Q: The target is an HPt domain-containing protein from Anaerovibrio: MSTLTDSLKSMGCGIDEAMARFLNNEAFYEKCFKKFLDDTVFEGLGAALSTQSVEDGFSMAHNLKGVSANLGITPMYEIVAALTEELRAGSMPADAMDRYQEILKMRDDLKRLV

The starting nanobody, numbered sequentially along its chain, is: ELQLVESGGGLVQAGGSLTVSCAASGSGFSLYAVGWSRQAPGKERELVAEIDEDGDIYYADTVKGRFTISRDNAKNTLYLQMNSLKPEDTAMYYCAAIGDPLRPDFTEPYWGQGTQVTVSG

Folding the sequences together gives this model.
């Protein structure tokens, strides 16, 4: 088990389940993990929220939720899933930008693991 | 949806060579990371080799230099050329395919039913 895997487990991530989806190929997982953290979906979500676009915000949040689940990044999945459901219902949460900043902080923390 | 069927297994003497194939049916084969895992009796399944959609290749240390993975996207086929075979290579060999994990519609790997490779000593 890699140092990245150990760190993610300590954060409460579902890494054993995620690694099974990657055929237990830790190098492939880490490649995908790095690509995710540099994905423009993070900035796209921010743009949608700052312009009050519920439709675009839902699209970006739904994408981010799915990839967080695929990689087993449970803390990020939980915040994004809640945001996704509120946007699906057609409302912009009053604290959407606060949640976005929390998501970005998690991304930055995760970047330090690689 | 992708379905996978392995073939080419058989009995071979130690030091010999064998190629196993995996035929994929369905659309989008070129977009999948594809690979071979093997399971010997009483042991856990282990990844042998994998080639992703970008062409990046992984080999297990136990097969490096002896096995070669390749894919033919026009024929929707994955290959494993096995040279210098040893009795410890005896296993059921399974083909697997993984969609793009950076898409929200990513699912669990698709698996074939396996093809038996037996290396006698």
């Amino acid at each position: 088990m890699s140092t990245l895997t150990d760190s993610l487990k300590s954060m409460g991530c579902g890494i054993d389940e995620a690694m099974a989806r990657f055929l237990n190929n830790e190098a492939f997982y880490e490649k995908c993990f790095k690509k995710f953290l540099d994905d423009t979906v993070f900035e796209g979500l921010g743009a949608a929220l700052s312009t009050q676009s519920v439709e675009d915000g839902f699209s970006m949040a739904h994408n981010l939720k799915g990839v967080s689940a695929n990689l087993g990044i449970t803390p990020m999945y939980e915040i994004v899933a809640a945001l996704t459901e509120e946007l699906r219902a057609g409302s912009m949460p009053a604290d959407a930008m606060d949640r976005y900043q929390e998501i970005l902080k998690m991304r930055d923390d995760l970047k330090r693991l690689v | 949806e992708l379905q996978l069927v392995e073939s080419g297994g058989g009995l071979v003497q130690a030091g010999g060579s064998l190629t196993v194939s995996c035929a994929a049916s369905g659309s989008g084969f070129s977009l999948y990371a594809v690979g071979w895992s093997r399971q010997a009796p009483g042991k856990e399944r282990e990844l042998v080799a994998e080639i992703d959609e970008d062409g990046d290749i992984y080999y297990a240390d136990t097969v490096k230099g002896r096995f070669t993975i390749s894919r033919d996207n026009a024929k929707n086929t994955l290959y494993l050329q096995m040279n210098s075979l040893k009795p410890e290579d005896t296993a059921m060999y399974y083909c697997a395919a993984i969609g793009d994990p950076l898409r929200p519609d990513f699912t669990e790997p698709y698996w074939g039913q396996g093809t038996q490779v037996t290396v006698s000593g």

A: All structures and binding outcomes here are predictions, untested by experiment.

Q: What does I98F/F106Q, in the binder's CDR3, do?

A: The modelled interface deteriorates sharply. In the starting design, I98 rests against the target's F22, L23 and F28, and F106 against its R21 and N70. The mutant cannot be placed reliably on the target, so its contacts are unknown and the two substitutions cannot be judged separately. The starting design remains the current lead.

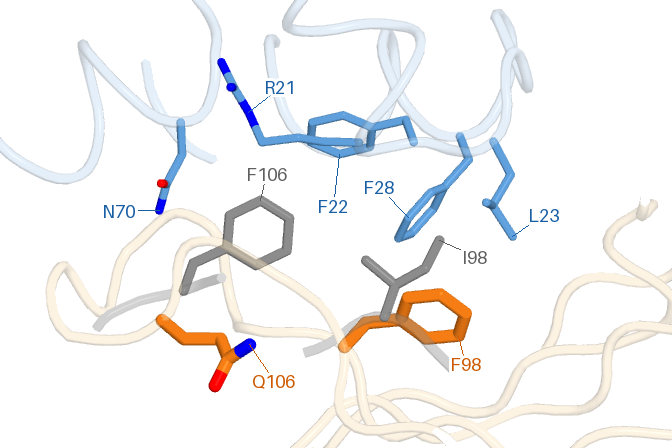
I98F/F106Q, with old side chains in gray, new ones in orange, and target residues R21, F22, L23, F28 and N70 in blue. Throughout, dashed lines are the polar contacts of just the one model drawn; a bond that most other predictions lack is treated as absent in the text.

Q: How about R103Q/E108L in the same loop?

A: It scores about level with the current lead and is not kept. Binder position 103 hydrogen-bonds to the target's N70 through its backbone, which glutamine does just as arginine did. L108 leans on target R21, which E108 only grazed, but the closer contact brings no evident gain.

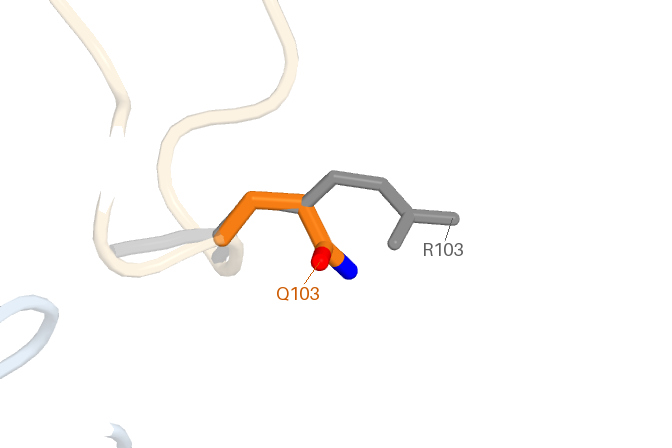
R103Q, with no target residue near enough to be drawn.

Q: And D100N/R103D, also in CDR3?

A: The modelled interface is essentially unchanged, so the current lead stays. Neither aspartate nor asparagine at binder position 100 touches the target consistently, and D103 retains the backbone bond to target N70. Tolerance of a charge reversal suggests that the charge at 103 matters little.

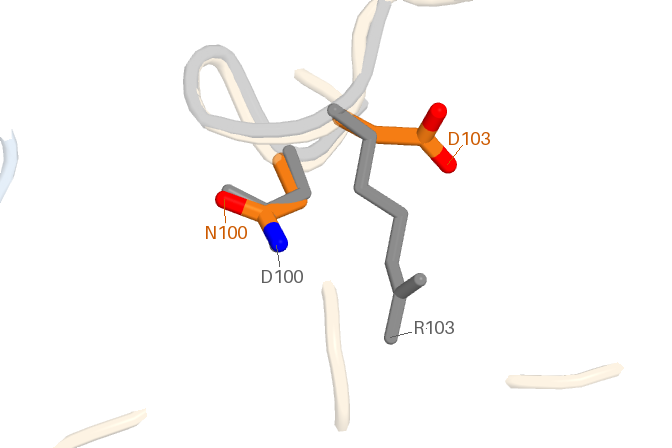
D100N/R103D, with no target residue within drawing range.

Q: What happens with I98F alone?

A: This mutant scores far below the current lead and is dropped. Isoleucine fits against the target's hydrophobic F22, L23 and F28, whereas phenylalanine yields no dependable binding arrangement. The ring is probably too bulky for that space. I98F is thus damaging enough by itself, which leaves the effect of F106Q unknown.

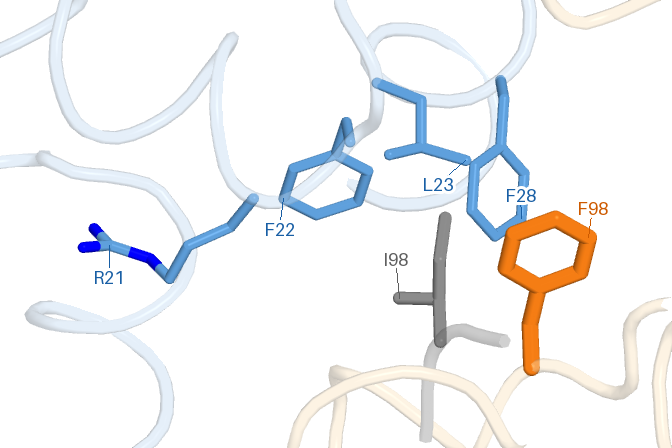
I98F beside target residues R21, F22, L23 and F28.

Q: In the binder's CDR2, what does D56F/Y58R do?

A: The modelled interface deteriorates greatly, and the pair is discarded. D56 forms a salt bridge with the target's K31, and Y58 lies against its N25; the mutant has no trustworthy docked structure. Removing an acid and adding a base near a lysine could be unfavorable, though neither substitution is isolated.

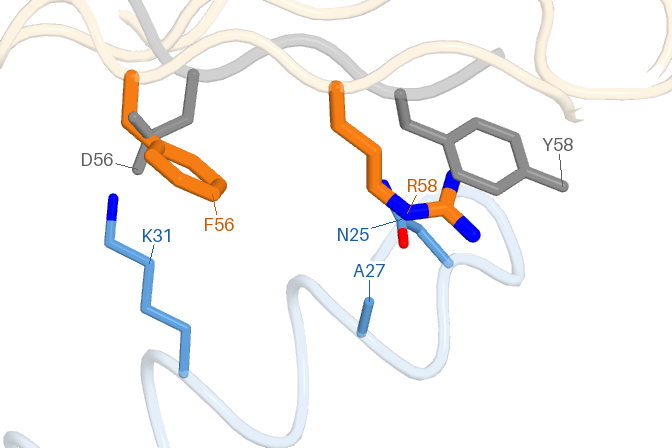
D56F/Y58R with target residues N25, A27 and K31.

Q: What about E50T, at the start of CDR2?

A: The modelled interface improves, making this the current lead. Threonine hydrogen-bonds to the target's N25, as glutamate did, so the contacts do not explain the gain. Possibly a short, neutral side chain makes that bond without the cost of partly burying a charge.

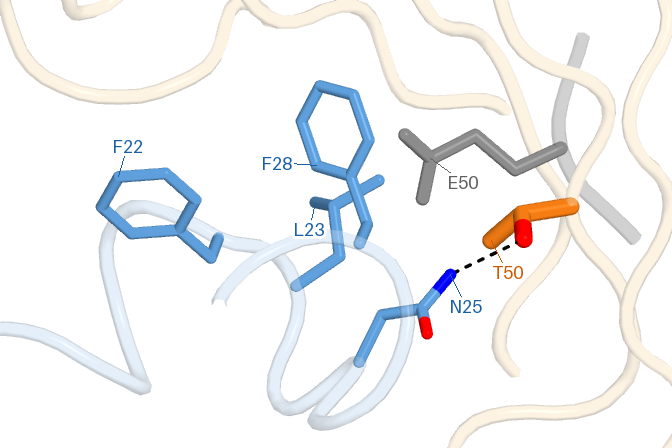
E50T near target residues F22, L23, N25 and F28.

Q: With T50 in place, how does Y58H/F106R, spanning CDR2 and CDR3, fare?

A: It falls far below the current lead and is set aside. H58 sits more closely against target N25 than the tyrosine does in this background. However, F106 lay against the target's R21 and N70, and R106 only brushes N70. Lost packing or repulsion from R21 may be responsible, but a contribution from Y58H cannot be excluded.

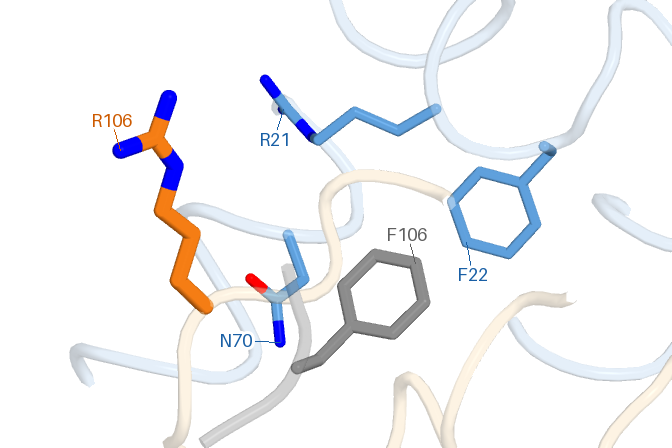
F106R with target residues R21, F22 and N70.

Q: What does P109Y, late in CDR3, do?

A: A large deterioration of the modelled interface follows, so proline stays. P109 touches both R21 and L23 of the target, while tyrosine keeps only R21. The binder's A96 also loses L23 and its E108 loses R21, although its I98 gains R21. The larger ring seems to disturb the fit around target L23.

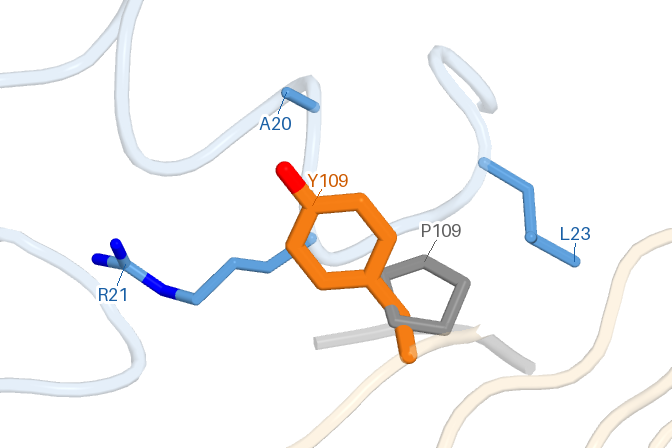
P109Y beside target residues A20, R21 and L23.

Q: And R103P in CDR3?

A: The mutant scores far below the current lead and is not adopted. The backbone bond to target N70 disappears, leaving only a glancing contact. Binder D54 loses its salt bridge to target K35 and binder E108 leaves target R21, while binder L102 picks up target V67. Since glutamine and aspartate kept the bond, the likely cause is proline's backbone, which is constrained and has no amide hydrogen.

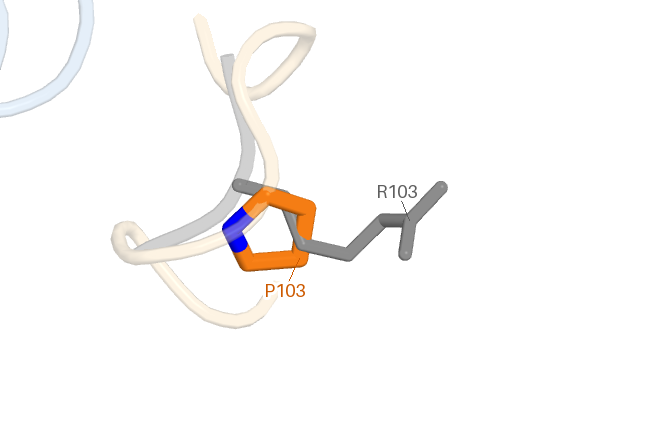
R103P, with no target residue close enough to appear.

Q: What comes of E53M/T107I, in CDR2 and CDR3 respectively?

A: This pair scores above the current lead and replaces it. E53 only skimmed the target's F28 and K35, whereas M53 settles on F28. T107 had no lasting contact, but I107 nestles against target R21, F22 and N70 and adds a backbone bond to N70.

Nearby, binder L102 gains target C32, and binder D105 forms a backbone bond to N70 as binder F106 gives up that residue. Both new side chains are nonpolar, which plausibly suits the target's aromatic rings, but this mutant cannot divide the credit.

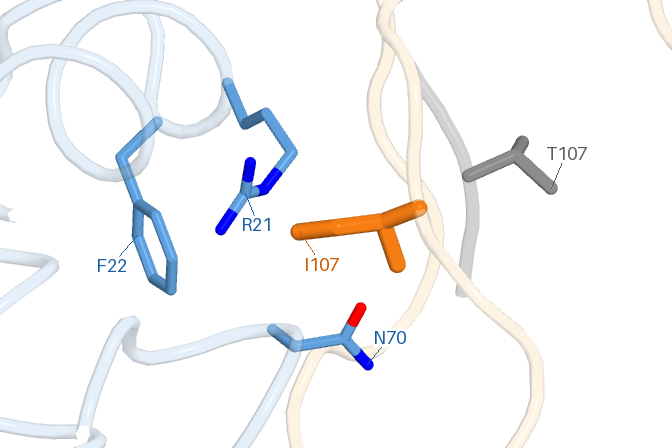
T107I with target residues R21, F22 and N70.

Q: On that background, what does P101Y in CDR3 do?

A: The modelled interface deteriorates severely, and P101 is retained. Proline tucks against the target's F22, F28 and C32. Tyrosine keeps F22 and the backbone bond to target N70, but trades F28 and C32 for packing with target R21 and N70 and a hydrogen bond to R21's backbone.

The binder's F106 and I107 both lose R21, and a backbone bond to N70 shifts from its D105 to F106. The tyrosine apparently cannot fit proline's niche and displaces its neighbors.

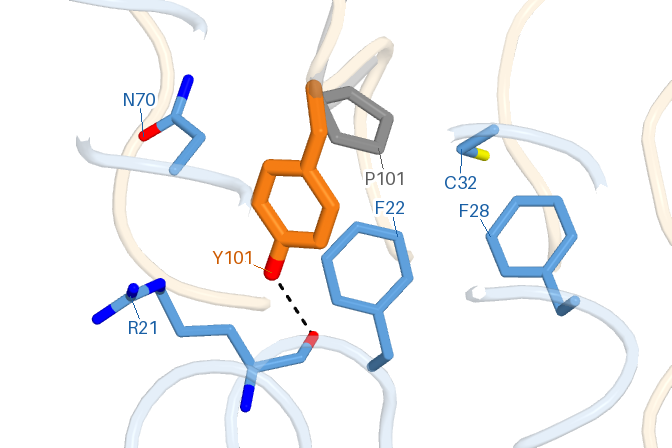
P101Y among target residues R21, F22, F28, C32 and N70.

Q: How does the CDR3 substitution F106N compare?

A: It comes out about even, so the current lead stands. F106 now rests only on target R21, while asparagine just grazes target N70, and binder I107 loses its backbone bond to N70. The ring appears dispensable here, perhaps because I107 already covers R21.

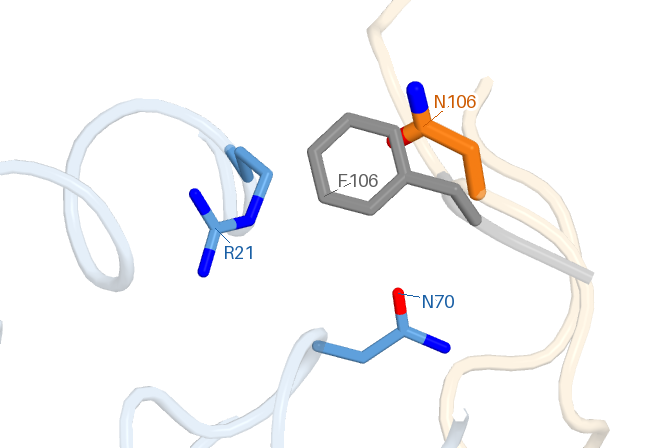
F106N near target residues R21 and N70.

Q: What about R103S/I107T, which restores the starting residue at 107?

A: The mutant scores below the current lead and is dropped. T107 gives up all of isoleucine's contacts with target R21, F22 and N70, and S103 loses the backbone bond to N70. Binder F106 returns to N70, but binder D105 loses its bond there and binder L102 leaves target C32. This reverses the earlier rearrangement and suggests that I107 organizes the loop, though serine may share the blame.

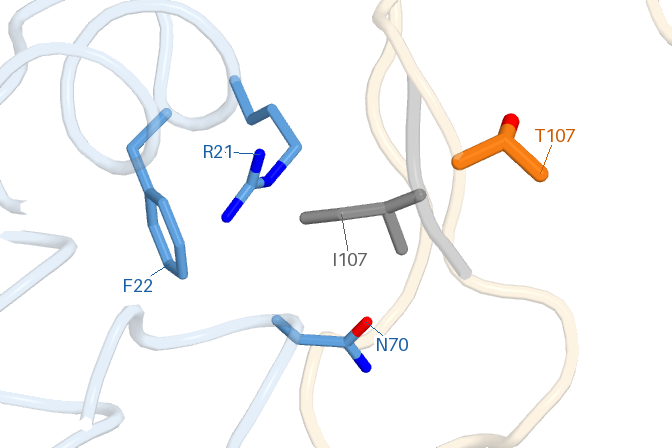
I107T beside target residues R21, F22 and N70.

Q: And Y58N/F106T, replacing an aromatic residue in both CDR2 and CDR3?

A: The modelled interface holds roughly steady, and the pair is not carried forward. Y58's packing with target N25 becomes a faint contact with N25 and A27, while binder T50 gains packing with N25. T106 leaves target R21 and lightly touches target N70. Neither ring seems essential in this background.

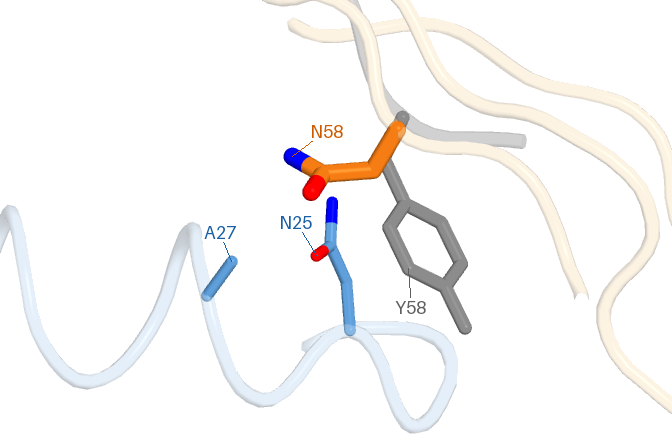
Y58N with target residues N25 and A27.

Q: What does I107Y do in CDR3?

A: It scores far below the current lead, so isoleucine stays. Tyrosine still meets the target's R21, F22 and N70, but lacks the backbone bond to N70. Binder D105 loses its own bond to N70, and binder P101 and L102 lose target F28 and C32 respectively. The bigger side chain probably pries the loop out of position.

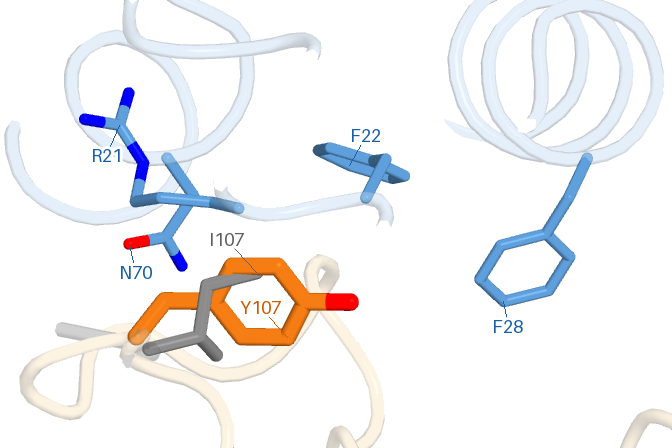
I107Y among target residues R21, F22, F28 and N70.

Q: How does D52S, in CDR2, turn out?

A: The modelled interface deteriorates, and aspartate is kept. Both residues lie against target F28, but neutral serine cannot form the salt bridge with target K31. The binder's framework residue L47 also loses target N25. A negative charge facing K31 therefore appears useful.

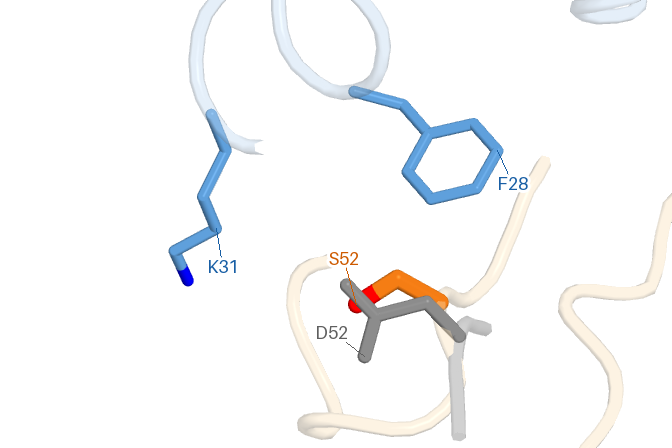
D52S beside target residues F28 and K31.

Q: What about R103L in CDR3?

A: The modelled interface improves, and this mutant becomes the current lead. Leucine makes the same backbone bond to target N70 as arginine, so the contacts offer no explanation. Removing the positive charge seems insufficient, given the level results of the glutamine and aspartate pairs; leucine may subtly favor the bound loop shape.

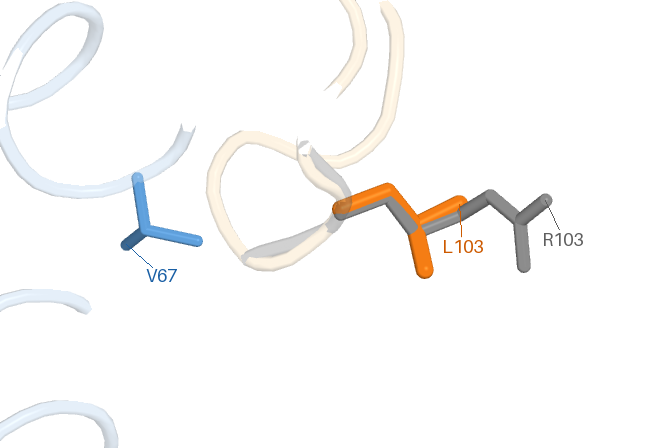
R103L near target residue V67.

Q: Which design is best overall?

A: The one carrying E50T/E53M/R103L/T107I, which scores far above the start and has a confidently predicted interface: ELQLVESGGGLVQAGGSLTVSCAASGSGFSLYAVGWSRQAPGKERELVATIDMDGDIYYADTVKGRFTISRDNAKNTLYLQMNSLKPEDTAMYYCAAIGDPLLPDFIEPYWGQGTQVTVSG

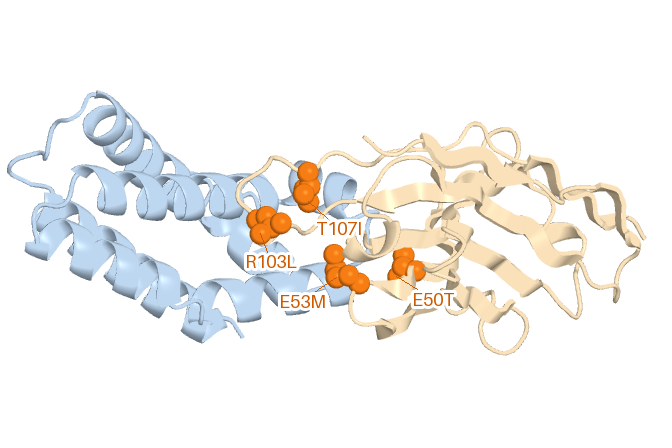
The whole complex, with the target in pale blue, the binder in pale orange and the E50T/E53M/R103L/T107I side chains as orange spheres.

Q: What does this target want from a binder?

A: The predictions favor closely fitting nonpolar side chains over the target's F22, L23, F28 and C32. The binder's I98, P101, I107 and P109 supply them, supported by A33, M53, A96, L102 and W111. They also favor a CDR3 shape that offers backbone hydrogen bonds to target N70 from positions 101, 103, 105 and 107, with leucine the best residue tried at 103.

In CDR2, they favor threonine at 50 facing target N25, and acids at 52, 54 and 56 facing target K31, with D54 also reaching K35. Of those acids, only D52 is tested alone. Binder positions 58 and 106 accept small polar residues when I107 is present.

The predictions argue against large aromatic rings at 98, 101, 107 or 109, proline at 103, and removing the acids near K31. Arginine at 58 or 106 is also suspect, though that evidence comes only from paired substitutions.